# Reading an antibody interface on PLK4

A tyrosine on a helix, offering both an aromatic ring and a hydroxyl, marks this site on cryptic POLO box 1 of the human kinase PLK4. The binder is an antibody Fv. Structures and binding effects alike are computed, not measured.

Target: TLRSITSPLVAHRLKPIRQKTKKAVVSILDSEEVCVELVKEYASQEYVKEVLQISSDGNTITIYYPNGGRGFPLADRPPSPTDNISRYSFDNLPEKYWRKYQYASRFVQLVRSK

Starting design: VH: EVQLVQSGAEVKKPGSSVKVSCKASGGLSRMEAISWVRQAPGQGLEWMGGINLYNGKTNYAQKFQGRVTITADESTSTAYMELSSLRSEDTAVYYCARSEVLDFLLDIWGQGTLVTVSS VL: NFMLTQPHSVSESPGKTVTISCTRSSGNFGIDGAYWYQQRPGSAPTTVIYRGDKRPSGVPDRFSGSIDSSSNSASLTISGLKTEDEADYYCQSVDFSRNIYVFGGGTKLTVL

The two are predicted to dock like this:
Amino acid sequence: TLRSITSPLVAHRLKPIRQKTKKAVVSILDSEEVCVELVKEYASQEYVKEVLQISSDGNTITIYYPNGGRGFPLADRPPSPTDNISRYSFDNLPEKYWRKYQYASRFVQLVRSK
Amino acid sequence: EVQLVQSGAEVKKPGSSVKVSCKASGGLSRMEAISWVRQAPGQGLEWMGGINLYNGKTNYAQKFQGRVTITADESTSTAYMELSSLRSEDTAVYYCARSEVLDFLLDIWGQGTLVTVSS
Amino acid sequence: NFMLTQPHSVSESPGKTVTISCTRSSGNFGIDGAYWYQQRPGSAPTTVIYRGDKRPSGVPDRFSGSIDSSSNSASLTISGLKTEDEADYYCQSVDFSRNIYVFGGGTKLTVL
């Protein structure tokens, strides 16, 4: 399999922003980290089921599943990490996260294009 | 629920222009893009171009570069496609379709607008 | 630019399985993704597969998609074929760097 991206995203000096899409919330935090919250709807309420938090240089990816995988109600900021987090480097990111990383990378590019 | 509602069918003479509208009944988000796709009778789907609502930038298939202009009016949630210098081979159904700017799935399609070019 | 090549038509009996291929002439399907649309006569296209293997809500699980990186091809597979599956099917990919969409020529599925 081929990776869809060959270099890490760079979020340095980007203004904080939080944008809802159909299936996620993408944001740039005050720390200049990039966050993708994957959202699912149950009974007319949206829950964050998975979070990818990416360092501003794009090289460190932290992944966690809020509330033991049951999800956490969507709010104005990402849920805090608790236990059971996974952390990867860009070069060693498992294939199952590549498209989610690409989603974040596209968001950074979009923000820069404005 | 979002629907894309397009303007009605048009009959045009060769050499003229047509402008088709596409209104999103549930509104358009700045995190979305609108594409225009046409289909000549008995033929396949052909992407013409699109507009990114986040930054206002347009992108066109090379075949249509110079003849197509795509615009959007965010205040009315309406996108427009104008095709100039019409020829008989431009006779087609013209669709608008929506995607997220971060994904390339065309998930909501308008009903189509038949444009007939004849003398 | 790249091209997407689909068979012009395929046919199969109800209850059987059909696979519709889509071959991309250059670049990588695995990188850019593959999308499949169903179109019945007189109607706008609707999505059956996105990003190679994902189904939208409401699409039966007998529809599946895959990408073969070695042949640079995508496949749409319909199992348990029903007469209502008779339609035209289009694959789509993108040129990621240019944000250009490309459709295949379409495949007419006949259910005999």

That tyrosine is Tyr103. Numbering is sequential along each chain; binder residues carry VH or VL, and unprefixed residues belong to the target. Each round mutates the incumbent, the best design so far.

## VL CDR1 and VH CDR3 along the helices

True or false: VH tyrosine 54 to phenylalanine, VH glutamate 100 to aspartate, VL glycine 30 to leucine and VL isoleucine 31 to leucine together outperform the start? True: predicted binding is far better, and this becomes the incumbent.

VH Phe54 adds Ile17 and Gln19 to its contacts. The shorter VH Asp100 releases the Lys22 backbone but still hydrogen-bonds to Tyr103. VL Leu30 reaches Glu95 and Trp98, while VL Leu31 trades Arg3 and Ser4 for Ile5, Thr6 and Gln102. More buried nonpolar surface may explain the gain, though no mutation is isolated.

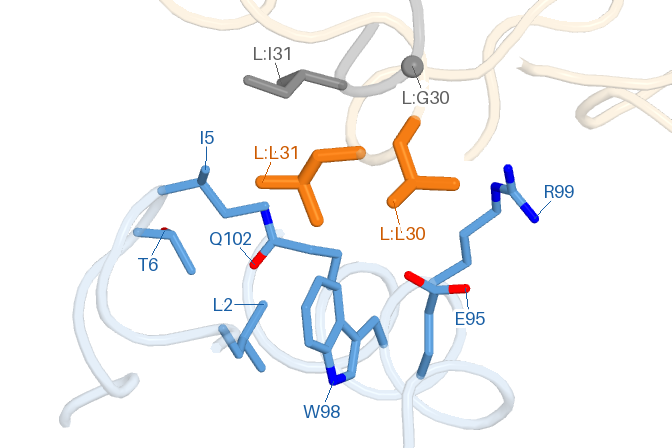
VL isoleucine 31 to leucine and VL glycine 30 to leucine near Leu2, Ile5 and Trp98, with old side chains gray, new ones orange and target residues blue. Each close-up shows one of several predicted models, with close polar atoms joined by dashes; some don't hold up in repeat predictions, and the text doesn't count them.

How does binding shift, if at all, with VH serine 29 to glycine, VH threonine 58 to isoleucine, VH aspartate 100 to glutamate and VL leucine 31 to arginine? In the prediction it hardly moves, so the incumbent stays.

VL Arg31 loses Leu2 and Thr6, but its backbone hydrogen-bonds to Arg99 and Gln102, perhaps compensating. VH Glu100 preserves the Tyr103 bond; VH Gly29 and VH Ile58 make no lasting contact.

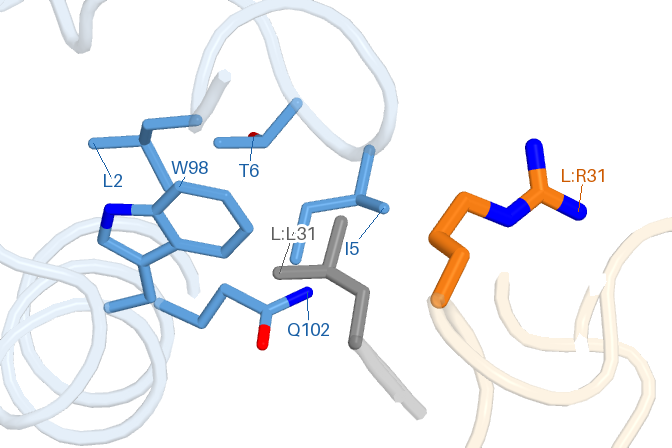
VL leucine 31 to arginine near Leu2, Ile5 and Gln102.

Claim: VH lysine 57 to serine, VH aspartate 100 to isoleucine, VH phenylalanine 104 to asparagine and VL leucine 30 to lysine make a better binder. Agree or disagree? Disagree; modelled binding is far worse.

The pose shifts. VH Ile100's side chain cannot hydrogen-bond to Tyr103, VH Ser57 loses Ser113, VH Asn104 leaves Arg106, and VL Lys30 leaves Trp98. Any of these could contribute.

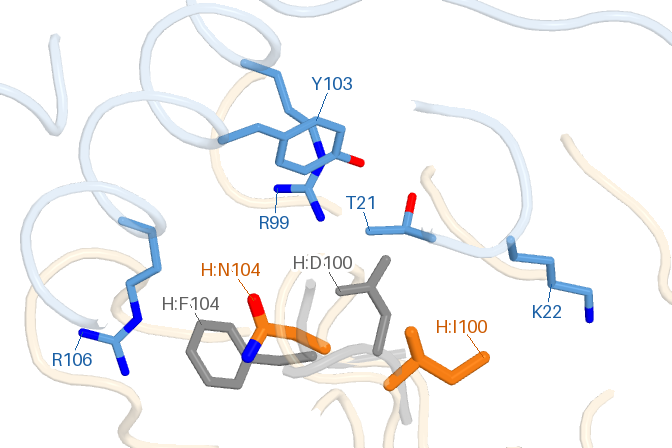
VH aspartate 100 to isoleucine and VH phenylalanine 104 to asparagine near Tyr103 and Arg106.

True or false: VH methionine 31 to aspartate, VH leucine 102 to glutamine, VL arginine 51 to glutamate and VL phenylalanine 96 to isoleucine beat the incumbent? False; the variant is predicted to underperform badly.

VH Asp31 loses Phe107, VH Gln102 loses Val26 despite adding hydrogen bonds, VL Glu51 only grazes Arg99, and VL Ile96 loses Gln109. Polar groups probably suit the greasy surface around Phe107 poorly.

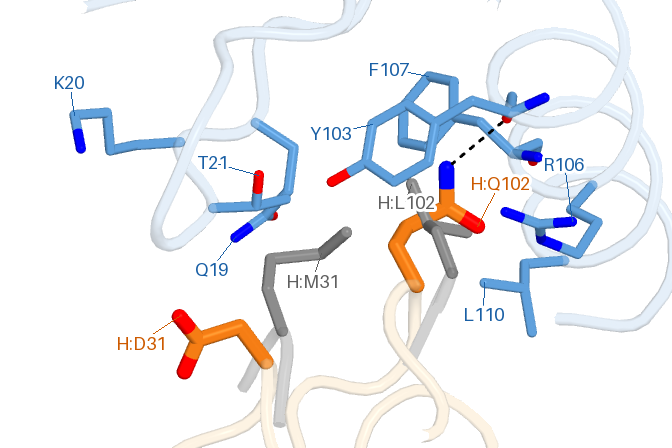
VH leucine 102 to glutamine and VH methionine 31 to aspartate near Gln19, Tyr103 and Phe107.

## The rim, from Ile5 to Ser113

Can you tell how binding responds to VH arginine 30 to tryptophan, VH aspartate 107 to tyrosine, VL leucine 31 to tyrosine and VL aspartate 32 to tyrosine? Computed binding shifts downward.

VL Tyr31 hydrogen-bonds to the Ile5 backbone but gives up Leu2 and Thr6. VH Tyr107 rests against Lys22 without a complementary charge, while VH Trp30 and VL Tyr32 merely brush the target. The extra bulk seems to buy little.

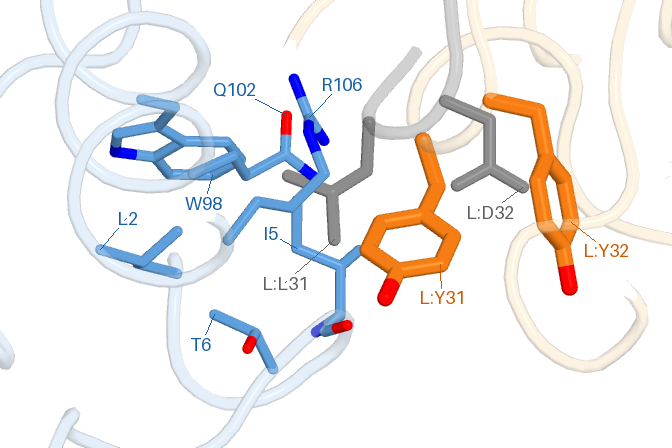
VL leucine 31 to tyrosine and VL aspartate 32 to tyrosine near Ile5, Gln102 and Arg106.

Claim: VH lysine 57 to arginine with VL asparagine 99 to arginine improves on the incumbent. Do you agree? Agree: it is predicted to bind better, and both mutations carry forward.

VH Arg57 keeps lysine's hydrogen bond to the Ser113 backbone, and VL Arg99 just reaches Leu110. Elsewhere, VH Leu102 gains Leu110, but other contacts lapse, leaving no clear explanation.

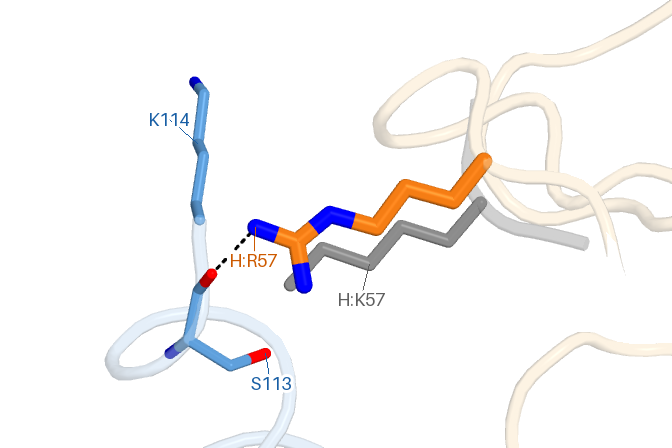
VH lysine 57 to arginine beside Ser113 and Lys114.

True or false: VH aspartate 100 to glutamate, VH valine 101 to alanine, VH phenylalanine 104 to proline and VL leucine 31 to lysine outperform this incumbent? False; expected binding is weaker.

VH Glu100 retains the Tyr103 bond, VH Ala101 still skims Leu110, and VL Lys31 adds Ser4. VH Pro104 largely loses Arg106, and proline may also constrain the loop unfavorably.

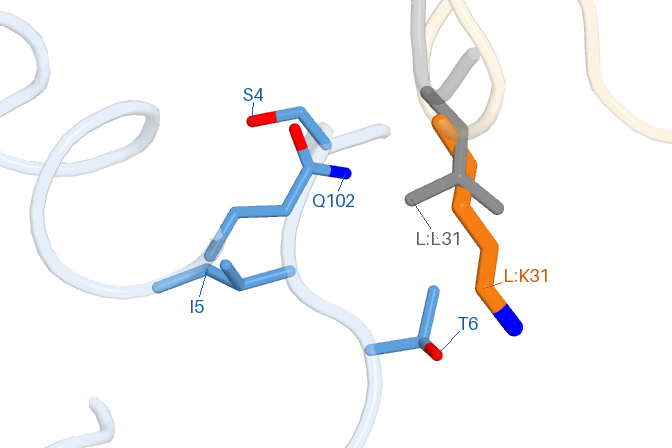
VL leucine 31 to lysine near Ser4 and Gln102.

Which way, if any, does binding move with VH arginine 30 to lysine, VH aspartate 107 to glutamate, VL phenylalanine 29 to isoleucine and VL valine 94 to glycine? Upward in the prediction, making this the incumbent.

Where aspartate only grazes Lys22, the longer VH Glu107 forms a salt bridge. VH Lys30 stays marginal, and neither VL position steadily touches the target. The bridge is a plausible cause, though indirect effects remain possible.

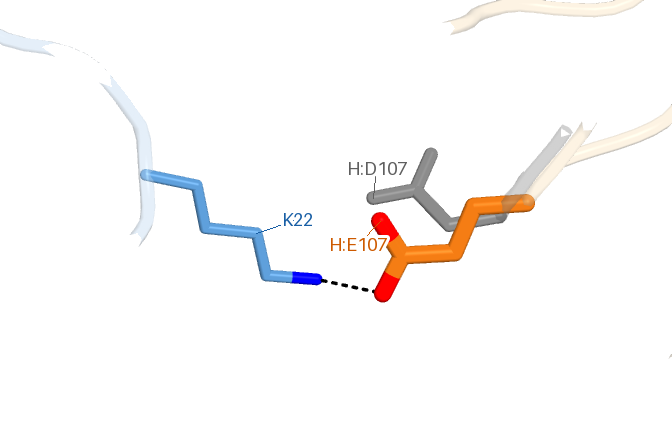
VH aspartate 107 to glutamate beside Lys22.

Claim: VH glutamate 32 to tyrosine, VH arginine 57 to lysine, VH threonine 58 to isoleucine and VL leucine 31 to glutamate strengthen binding. Agree or disagree? Disagree; the prediction is about equal, and the incumbent holds.

VL Glu31 keeps leucine's hydrogen bonds to Arg99 and Gln102; these use its backbone, which may explain the tolerance. VH Lys57 loosens from Ser113, VH Tyr32 brushes Lys22, and VH Ile58 remains uninvolved.

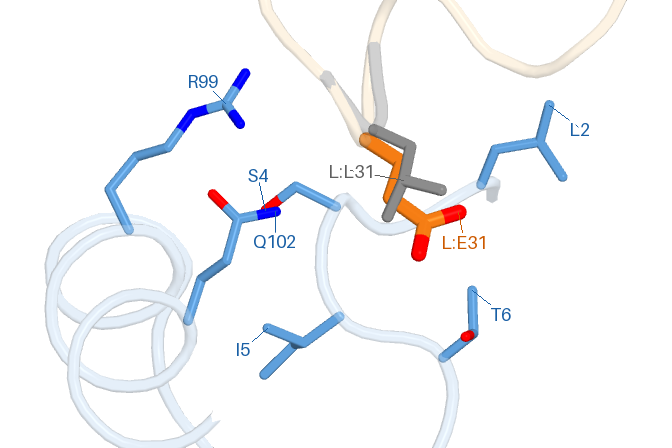
VL leucine 31 to glutamate near Arg99 and Gln102.

## The helix face from Tyr103 to Val111

True or false: VH leucine 28 to phenylalanine, VH phenylalanine 54 to leucine, VH aspartate 100 to glutamate and VL arginine 99 to lysine come out ahead? False; modelled binding falls.

VH Leu54 keeps Gln19 and Leu110 but loses Ile17, Val111 and Lys114, suggesting that a ring spans this patch better. VH Glu100 still bonds to Tyr103, and the other mutated positions make little or no contact.

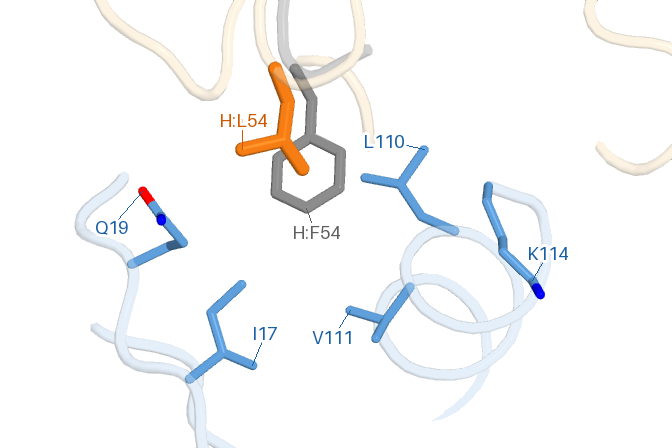
VH phenylalanine 54 to leucine near Ile17, Leu110 and Val111.

How does binding change, if at all, with VH aspartate 100 to tryptophan, VH aspartate 103 to tyrosine, VL phenylalanine 96 to tryptophan and VL arginine 99 to leucine? It is predicted to drop steeply.

VH Trp100 loses the Tyr103 bond, VL Leu99 leaves Leu110, and VH Met31 loses Lys20, Thr21 and Phe107. VH Tyr103 now meets the target's Tyr103 and VL Trp96 hydrogen-bonds to Gln109, apparently without compensating.

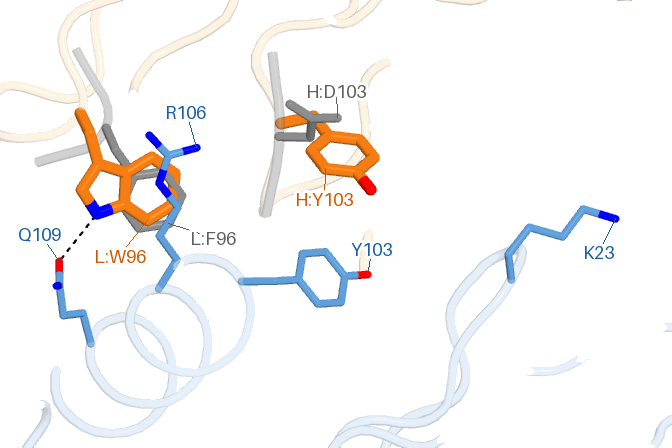
VL phenylalanine 96 to tryptophan and VH aspartate 103 to tyrosine near the target's Tyr103, Arg106 and Gln109.

Claim: VH aspartate 100 to phenylalanine with VH phenylalanine 104 to glutamine binds better. Would you agree? Disagree; computed binding is far worse.

The variant cannot be placed reliably, so its contacts explain nothing. Chemically, phenylalanine cannot reproduce aspartate's hydrogen bond to Tyr103.

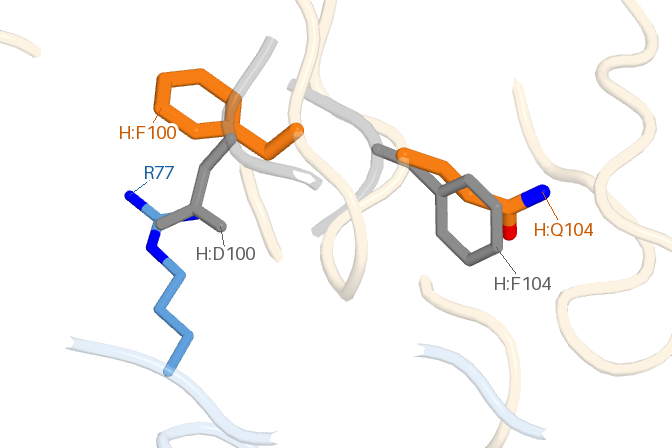
VH aspartate 100 to phenylalanine and VH phenylalanine 104 to glutamine, with Arg77 drawn and the old binder laid onto the new pose.

True or false: VH methionine 31 to phenylalanine, VH aspartate 100 to glutamate, VH glutamate 107 to aspartate and VL phenylalanine 96 to tyrosine surpass the incumbent? False; predicted binding is much weaker.

The antibody adopts a different pose, with VH Glu100 at Lys40 and VL Tyr96 at Lys49. VH Phe31 retains none of methionine's contacts, and the Lys22 bridge disappears. A rigid ring may fit poorly where flexible methionine sits.

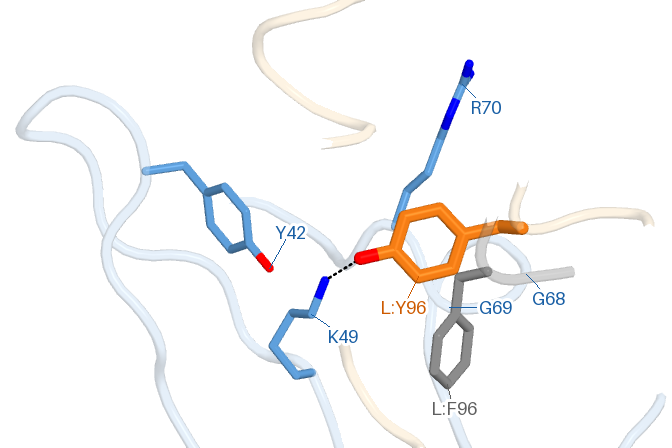
VL phenylalanine 96 to tyrosine near Lys49, Gly69 and Arg70, with the old binder laid onto the new pose.

What happens to binding with VH arginine 57 to serine, VH leucine 102 to threonine, VL aspartate 32 to tryptophan and VL arginine 51 to aspartate? It shifts sharply downward in the model.

The shorter VH Thr102 loses Val26, Phe107 and Leu110, probably leaving that hydrophobic patch underfilled. VH Ser57 loses Ser113, both VL replacements only skim the target, and VH Asp100 parts from Tyr103.

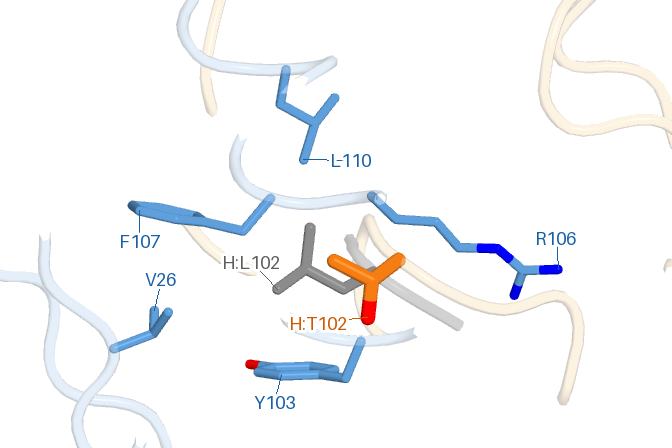
VH leucine 102 to threonine near Val26, Phe107 and Leu110.

## The whole interface

The best design combines the mutations of rounds one, six and eight, and is predicted to bind far better than the start.

Final design: VH: EVQLVQSGAEVKKPGSSVKVSCKASGGLSKMEAISWVRQAPGQGLEWMGGINLFNGRTNYAQKFQGRVTITADESTSTAYMELSSLRSEDTAVYYCARSDVLDFLLEIWGQGTLVTVSS VL: NFMLTQPHSVSESPGKTVTISCTRSSGNILLDGAYWYQQRPGSAPTTVIYRGDKRPSGVPDRFSGSIDSSSNSASLTISGLKTEDEADYYCQSGDFSRRIYVFGGGTKLTVL

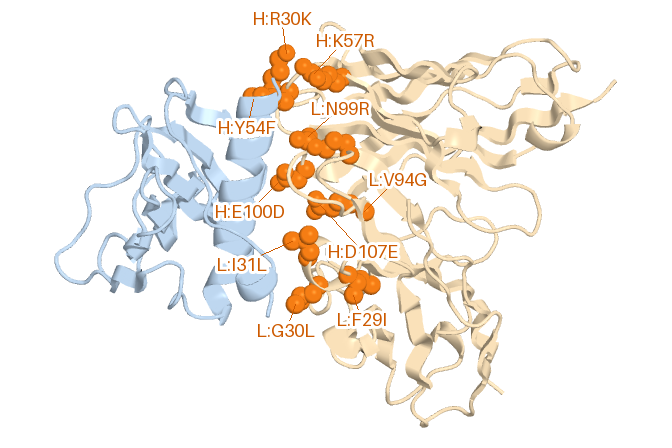
The final complex, with the target pale blue, the binder pale orange and side chains that differ from the start as orange spheres.

Because mutations arrive in groups, each positional preference is an inference. The predictions favor a nonpolar center: VH Leu102 against Val26 and Phe107, flexible VH Met31 between strand and helix, and aromatic VH Phe54 spanning Ile17 to Val111. They favor a small acid at VH 100 for Tyr103 and a longer one at VH 107 for Lys22.

Around this center, they favor VH Arg57 reaching Ser113, VL Leu30 against Thr1 and Leu2, and VL Phe96 along Arg106 and Gln109, while VL 31 is more forgiving. They disfavor hydrophobic replacements at VH 100, polar ones at VH 102, an acid or ring at VH 31, and serine at VH 57.